Mutating an antibody Fv against a bacterial gamma-glutamylcyclotransferase AIG2-like domain-containing protein

Target: MAELLFSYGTLRQRDVQLSTFGRELNGSDDAIVGYRLGWVTITDPHVIETSGSDRHPILKSGTPEDAVDGSVFEITDAELVAADEYEVDDYQRVQVPLRSGRQAWVYVFAG

Starting Fv (heavy chain H:, light chain L:, each numbered sequentially): VH: QVQLVQSGAEVKKPGSSVKVSCKASGGTLRKYIVSWVRQAPGQGLEYLGYINQLLGTINYNEKFKGRVTITADKSTSTAYMELSSLRSEDTAVYYCARWAVRLQGISLDTDVWGQGTMVTVSS VL: DVVMTQSPLSLPVTLGQPASISCRSSQSLVDSDGFNSLNWFQQRPGQSPRRLIYKASNRASGVPDRFSGSGSGTDFTLKISRVEAEDVGVYYCMQSYHLPITFGQGTKLEIK

Predicted structure:
């Protein structure tokens, strides 16, 4: 069975899809409603220097009118398990309804 | 702190094979892309292929498909590149590099490169 | 294969002056979401390459802000606002949008 994975991040980039999954993903535009994007700023110079990132996106609760635009991708169960391994230290996976009415997985910041 | 340590220089005869190792010290290769790139003397960089261990995804530059084999050993944090049917034009420094994968992140981690392995093919 | 063409191939620069390197791709590197899979690498003498810029304009961690990247589609530029002695080396653009991944010929930056 195909799983649906919503992304507002780098998974939308073709070279990430190819290097990670070995294929272009079948995707379509959608949105996660009731949320807004925020950022966790990393101020520790050692973390920034070693991680290559000074910010991490997070989903914050918003009003019912807020939405985060993104793409929904059809992936296999094995691909979803691999995606969990890439994100396990920083994010956790939850299932949410999208604007289209579809249910999809999304990674939310585990902090 | 993470370092990629490659195997030592090699001198090979035409028609033989070489296998270069790339071991992570102070870190892991498991959730990263390991790329292989070579540089002939006085020349630019040339892509050979990469491996992504979690899904078993491997990509080879078609120029070298059939001669290049890329593998990895999770238990030793070591990746390997084997080039067969060596020719004099394969004389080069061979580099491995570890590239981060982030599905939700905006920035990539800093790449980590090995020190390079000189492979000389001469008769 | 996508051909990456750099200009100039040799770039002598006076310390403290700006430098600019052009990279042209034979095929577009922009995806449907507007991301350009164009990277810049620096190779100092006797060292392994390191990534300076990814996705055309983003600096990698630890890269000084005097380095900047720009461009989209097929035409890309790396700029160094004030060249320092440590900037000596060869600079490569690399595209990762099309397989196989391909590099430009390199631009050798030297201090005159």
């Amino acid at each position: 069975m195909a799983e649906l994975l919503f992304s507002y991040g780098t998974l939308r980039q073709r070279d990430v899809q190819l290097s990670t999954f070995g294929r272009e993903l079948n995707g379509s535009d959608d949105a996660i409603v009731g949320y807004r994007l925020g950022w966790v700023t990393i101020t520790d110079p050692h973390v920034i220097e070693t991680s290559g990132s000074d910010r991490h996106p997070i989903l914050k609760s918003g009003t019912p009118e807020d939405a985060v635009d993104g793409s929904v991708f059809e992936i296999t169960d094995a691909e979803l398990v691999a995606a969990d391994e890439y994100e396990v230290d920083d994010y956790q996976r939850v299932q949410v309804p999208l604007r289209s009415g579809r249910q999809a997985w999304v990674y939310v910041f585990a902090g | 702190q993470v370092q990629l340590v490659q195997s030592g220089a090699e001198v090979k005869k035409p028609g033989s094979s070489v296998k270069v190792s790339c071991k992570a010290s102070g870190g892991t290769l498991r959730k990263y892309i390991v790329s292989w790139v070579r540089q002939a003397p006085g020349q630019g960089l040339e892509y050979l292929g990469y491996i992504n261990q979690l899904l078993g995804t491997i990509n080879y530059n078609e120029k070298f498909k059939g001669r290049v084999t890329i593998t990895a050993d999770k238990s030793t944090s070591t990746a390997y590149m084997e080039l067969s049917s060596l020719r004099s034009e394969d004389t080069a420094v061979y580099y491995c590099a570890r590239w981060a994968v982030r599905l939700q992140g905006i920035s990539l981690d800093t790449d980590v490169w090995g020190q390079g392995t000189m492979v000389t093919v001469s008769s | 294969d996508v051909v990456m063409t750099q200009s100039p191939l040799s770039l002598p620069v006076t310390l403290g002056q700006p430098a600019s390197i052009s990279c042209r791709s034979s095929q577009s590197l922009v995806d449907s979401d507007g991301f350009n899979s164009l990277n810049w690498f620096q190779q100092r003498p006797g060292q392994s390459p390191r990534r300076l810029i990814y996705k055309a304009s983003n600096r990698a961690s630890g890269v000084p802000d005097r380095f900047s990247g720009s461009g989209s589609g097929t035409d890309f530029t790396l700029k160094i606002s004030r060249v320092e002695a440590e900037d000596v080396g060869v600079y490569y653009c690399m595209q990762s949008y099309h397989l196989p991944i391909t590099f430009g010929q390199g631009t050798k930056l030297e201090i005159k």

All structures and outcomes here come from computation, and none is measured by experiment.

Step 1 combines H:L103->F, H:I106->M and L:D31->Y, and the design is predicted to bind worse. H:L103 originally nestles among target residues (always written without a prefix) L11, F21, A83, Y86 and E87, while H:I106 rests on W39 and L:D31 grazes R12 to R14. The mutant cannot be placed reliably, so its contacts are unknown, and the starting design stays.

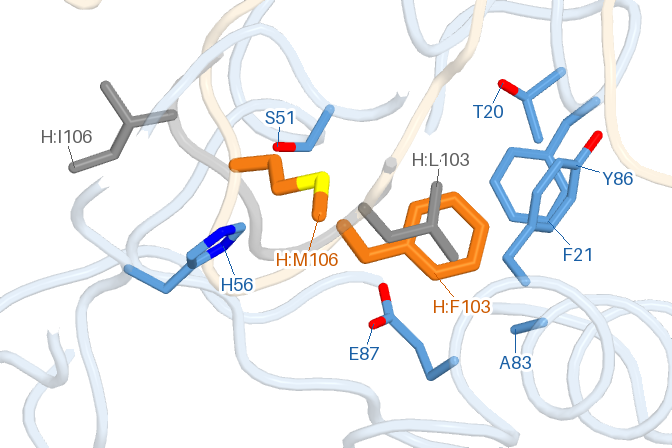
H:L103->F and H:I106->M near target F21, H56 and Y86, with old side chains gray, new ones orange and target residues blue. In every panel, a dashed line is a polar contact in that particular model; the text goes by what most predictions agree on, which may be fewer bonds.

Step 2 makes H:Y50->F, H:T110->S and L:F35->Y, leaving the score about level. The aromatic rings still meet S19 and Q13 respectively, suggesting that their hydroxyls matter little here, and H:T110 has only a faint contact to lose. The mutations are not kept.

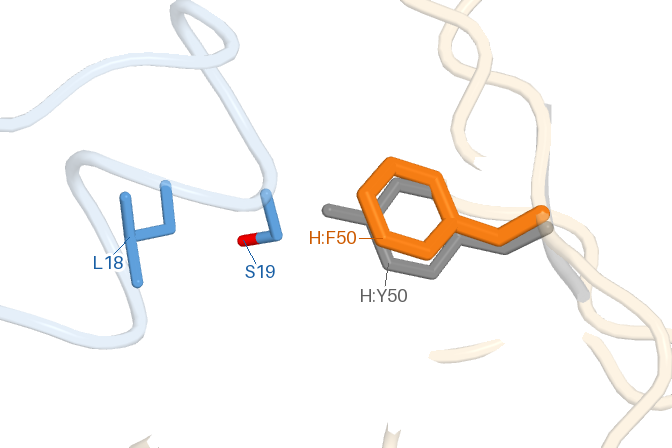
H:Y50->F beside target L18 and S19.

In step 3, with H:R102->N, H:L103->W and L:S61->Y, the modelled interaction gets weaker. Neutral asparagine cannot reproduce the salt bridge from H:R102 to D90, and the other mutations add bulk near F21 and G52. With no dependable model of the complex, the cause stays open. All three are dropped.

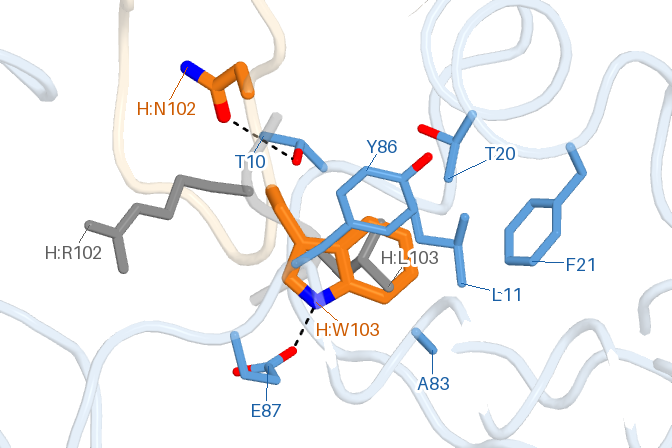
H:L103->W and H:R102->N near target T10, F21, Y86 and E87.

Step 4 tests H:L103->F alone, which is far inferior by the score and is discarded. Leucine anchors CDR-H3 in a largely hydrophobic pocket, with backbone hydrogen bonds to L11 and E87. The mutant has no reliable placement, perhaps because this version of the Fv cannot seat the larger ring.

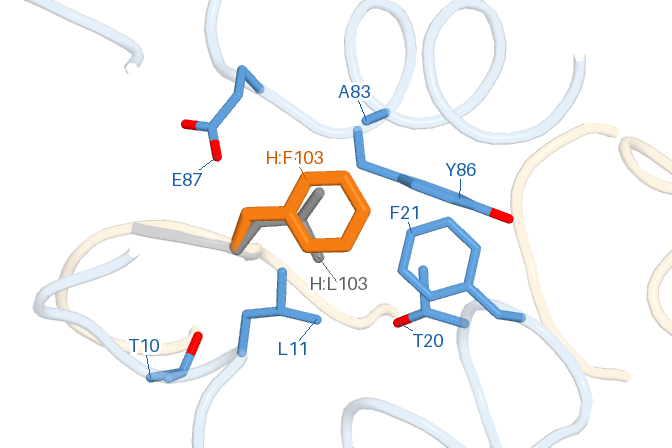
H:L103->F among target L11, F21, A83 and Y86.

Step 5 introduces H:A100->R, and the modelled interaction gets stronger. Alanine has no lasting contact, whereas arginine reaches Y86, lying against it and hydrogen bonding to its backbone. H:W99 also gains contact with S19, and H:V101 with T10 and V16, although H:Q104 loses a backbone hydrogen bond to E87. The long side chain probably helps brace CDR-H3. This becomes the best design so far.

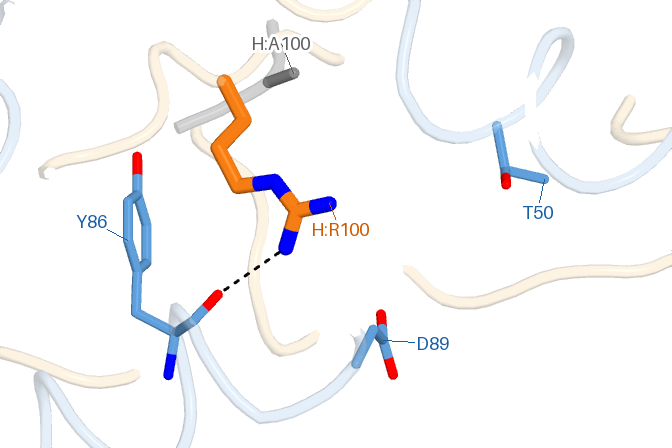
H:A100->R with target T50, Y86 and D89.

Step 6, H:I106->P, leaves predicted binding essentially unchanged. Isoleucine now only brushes G9 and T10, while proline rests on H56. Hydrogen bonds appear elsewhere, but contacts with T20 and S51 disappear, so the changes may cancel. Isoleucine stays.

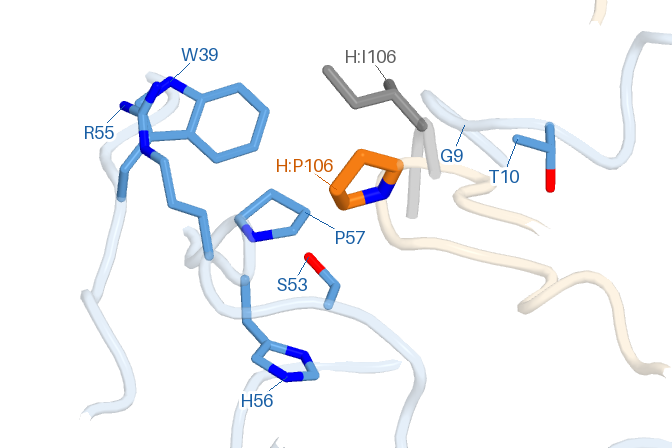
H:I106->P near target G9, T10 and H56.

Step 7 makes L:S37->Y and scores about the same. Serine hydrogen bonds to D15. Tyrosine spreads over Q13, R14 and D15 and bonds to the R14 backbone instead, apparently an even trade. It is not carried forward.

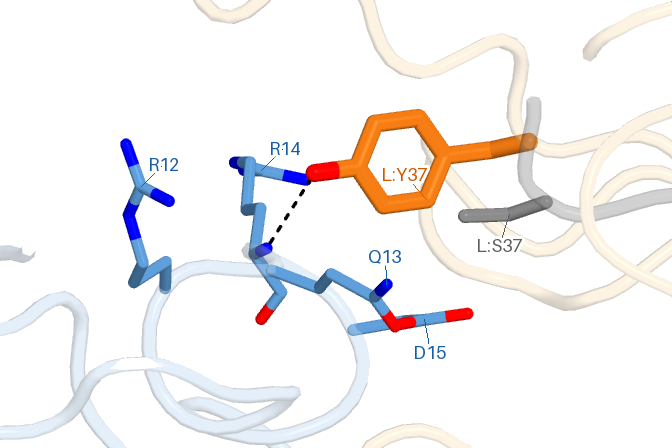
L:S37->Y alongside target Q13, R14 and D15.

Step 8 brings together H:N52->Q, H:L103->H and H:D109->N, and is predicted to bind much worse. H:N52 hydrogen bonds to the backbone of S19 and T20, and H:D109 touches S51. A longer amide could spoil those bonds, and polar histidine may suit the F21 pocket poorly, but the mutant's placement is too uncertain to tell. The set is rejected.

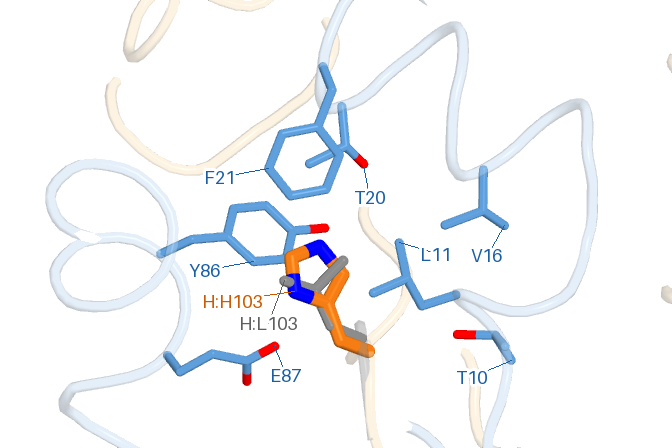
H:L103->H among target L11, V16, F21 and Y86.

With H:R30->G in step 9, the modelled interaction weakens. Glycine makes no persistent contact where arginine forms a salt bridge with E85. Losing that charge pair is the likely cause, though glycine may also loosen CDR-H1. Arginine is retained.

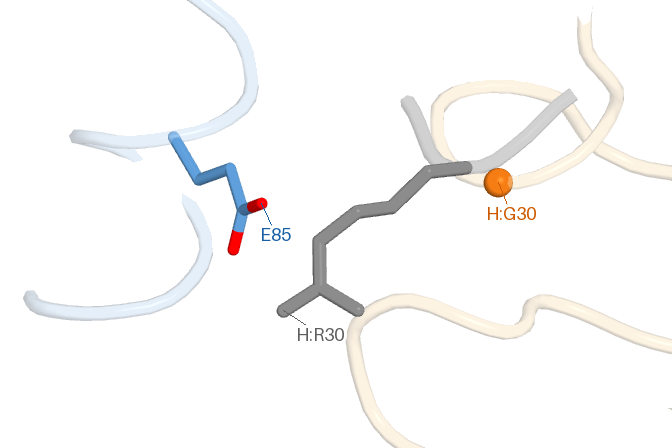
H:R30->G opposite target E85.

Step 10 combines H:L55->F, H:L103->F and H:L108->H, and is superior by the score. In CDR-H2, H:F55 keeps T20, F21 and A82 and exchanges E79 for A83 and Y86. H:F103 retains the leucine's packing, adds L11 and V16, and pairs its backbone with T10 and L11. H:H108, like the leucine before it, only skims S51 and G52.

Both new phenyl rings meet F21 and Y86, suggesting a shared aromatic cluster. Given step 4, the effect of H:L103->F seems to depend on its surroundings, which now also include H:R100, but no single partner can be credited. All three mutations join the best design so far.

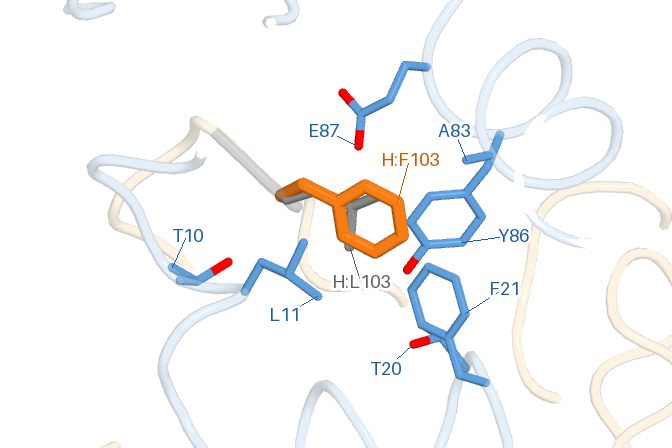
H:L103->F with target T10, L11, F21 and Y86.

Step 11 makes H:F55->M, H:R100->V and H:H108->Q, and predicted binding is worse. Methionine touches the same residues as phenylalanine, valine falls short of Y86, and glutamine makes no regular contact. Losing the arginine's reach fits step 5, though losing the aromatic ring may also count. None is kept.

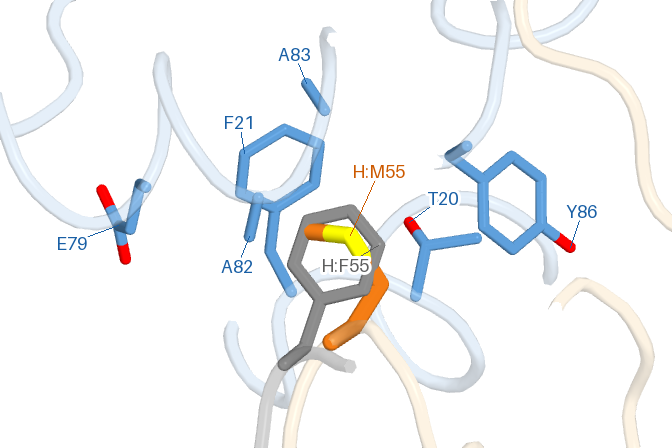
H:F55->M against target T20, F21, A82 and Y86.

In step 12, H:T57->V, H:I106->P and L:K55->L together strengthen the modelled interaction. Valine gives up a hydrogen bond to the T20 backbone but touches F21 as well as G22. Proline lies on S53 and H56, where isoleucine most recently met W39, and leucine settles against Q13, which lysine hardly reaches. Closer nonpolar packing may outweigh the accompanying loss of contacts between H:R102 and E87. Proline alone made no difference in step 6, and the gain cannot be assigned to one mutation. All three are carried forward.

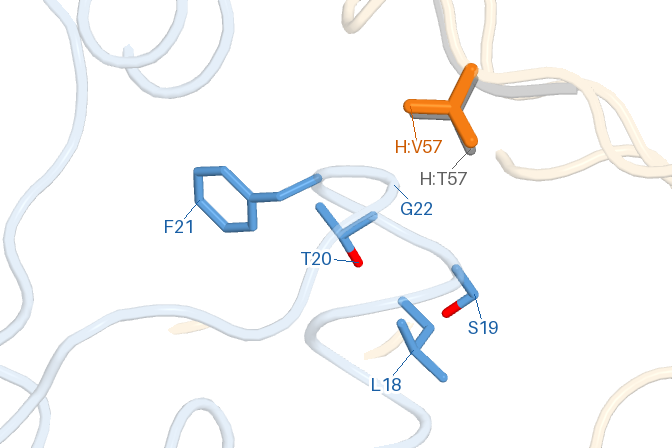
H:T57->V beside target T20, F21 and G22.

Step 13 introduces H:L54->I, H:G105->A and H:D109->G, and the design is predicted to bind better. Isoleucine adds A82 to the contacts with E85 and Y86. Alanine touches S51 and pairs its backbone with T10, where glycine is scarcely engaged. H:G109 gives up the aspartate's packing on T50, while H:R98 gains a salt bridge to E49 and H:Y32 meets T50. CDR-H3 may be settling differently, though the three effects are not separated. This is now the best design so far.

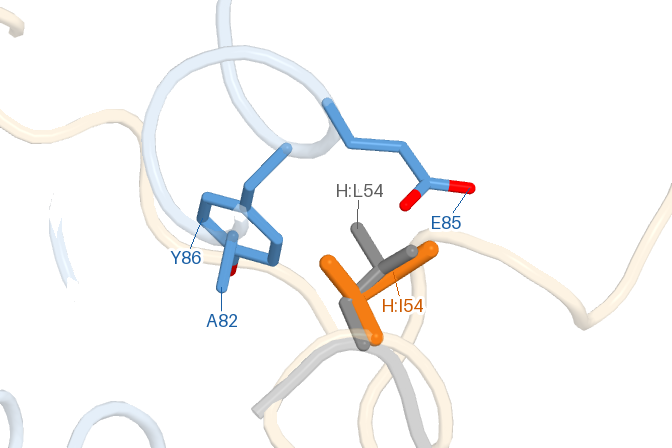
H:L54->I against target A82, E85 and Y86.

Step 14, with H:Y32->Q, H:R102->K and L:F35->M, is inferior by the score. Glutamine loses T50, and methionine only grazes Q13 where phenylalanine covers R12 and Q13. Lysine keeps the positive charge but not the arginine's salt bridges to E87, D89 and D90, plausibly because its amine cannot span acidic groups as a broad guanidinium does. The mutations are dropped.

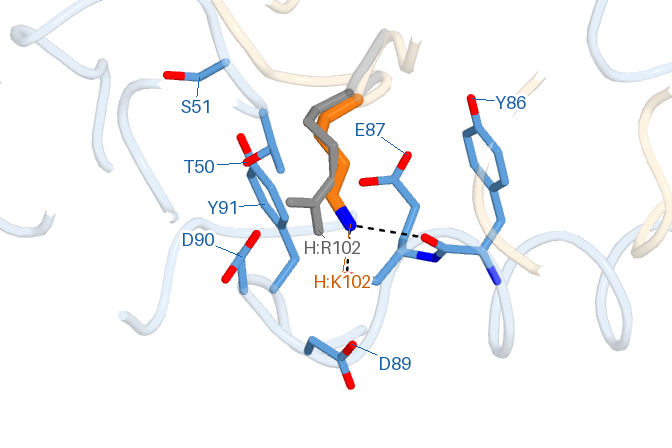
H:R102->K near target T50, E87, D89 and D90.

Step 15 tests H:Q104->R, and the modelled interaction gets much weaker. Glutamine hydrogen bonds to S7 and to the backbone of F6, Y8, G9 and Y107. Arginine still lies among Y8, Y91 and Y107 and bonds to Y8 and Y107, but the bonds to F6, S7 and G9 vanish, as does the salt bridge from H:R100 to D89. The site appears to suit a compact neutral amide that both donates and accepts hydrogen bonds. Glutamine stays.

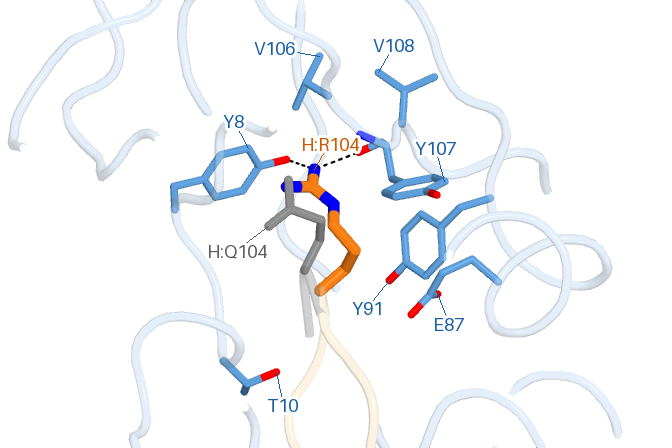
H:Q104->R among target Y8, Y91 and Y107.

Step 16 combines H:R30->W, H:F55->T and L:F35->V, and is predicted to bind far worse. Tryptophan forfeits the E85 salt bridge, echoing step 9. Threonine gains a hydrogen bond to the T20 backbone but leaves F21, A83 and Y86, and valine no longer reaches R12. These losses probably add up, and the set is rejected.

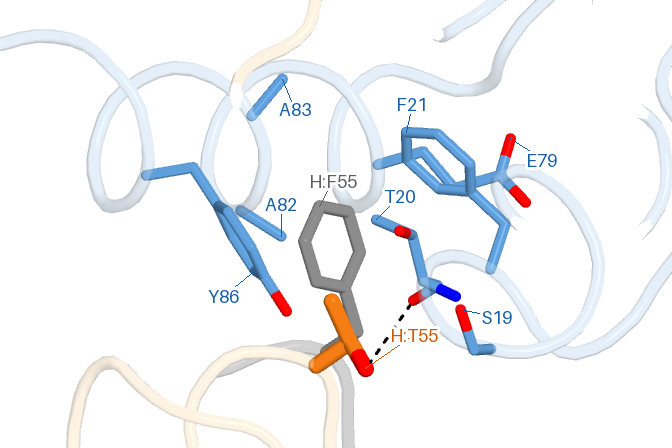
H:F55->T near target T20, F21, A82 and Y86.

The best design overall comes from step 13 and is far superior to the start by the score. It carries H:L54->I, H:L55->F, H:T57->V, H:A100->R, H:L103->F, H:G105->A, H:I106->P, H:L108->H, H:D109->G and L:K55->L.

Final Fv: VH: QVQLVQSGAEVKKPGSSVKVSCKASGGTLRKYIVSWVRQAPGQGLEYLGYINQIFGVINYNEKFKGRVTITADKSTSTAYMELSSLRSEDTAVYYCARWRVRFQAPSHGTDVWGQGTMVTVSS VL: DVVMTQSPLSLPVTLGQPASISCRSSQSLVDSDGFNSLNWFQQRPGQSPRRLIYLASNRASGVPDRFSGSGSGTDFTLKISRVEAEDVGVYYCMQSYHLPITFGQGTKLEIK

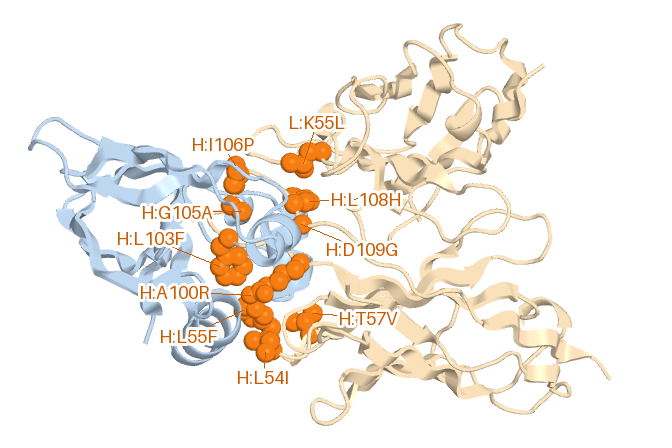
The final complex, with the target pale blue, the binder pale orange and side chains that differ from the start as orange spheres.

The predictions favor an interface centered on CDR-H3. H:103 needs a hydrophobic side chain among L11, F21, A83 and Y86, and H:104 does best with glutamine bonding along F6 to G9. Arginines at H:30, H:100 and H:102 complement the acidic stretch from E85 to D90. Single mutations support the choices at H:30, H:100 and H:104. Combined mutations suggest nonpolar side chains at H:54, H:57 and L:55, and aromatic rings at H:55 and L:35.

The predictions argue against removing those arginines, putting arginine at H:104, or shrinking the rings at H:55 and L:35. Histidine and tryptophan at H:103 appear only in lower-scoring designs. Phenylalanine there is favored only in designs that also carry H:F55, H:R100 and H:H108, so it should be judged together with its neighbors.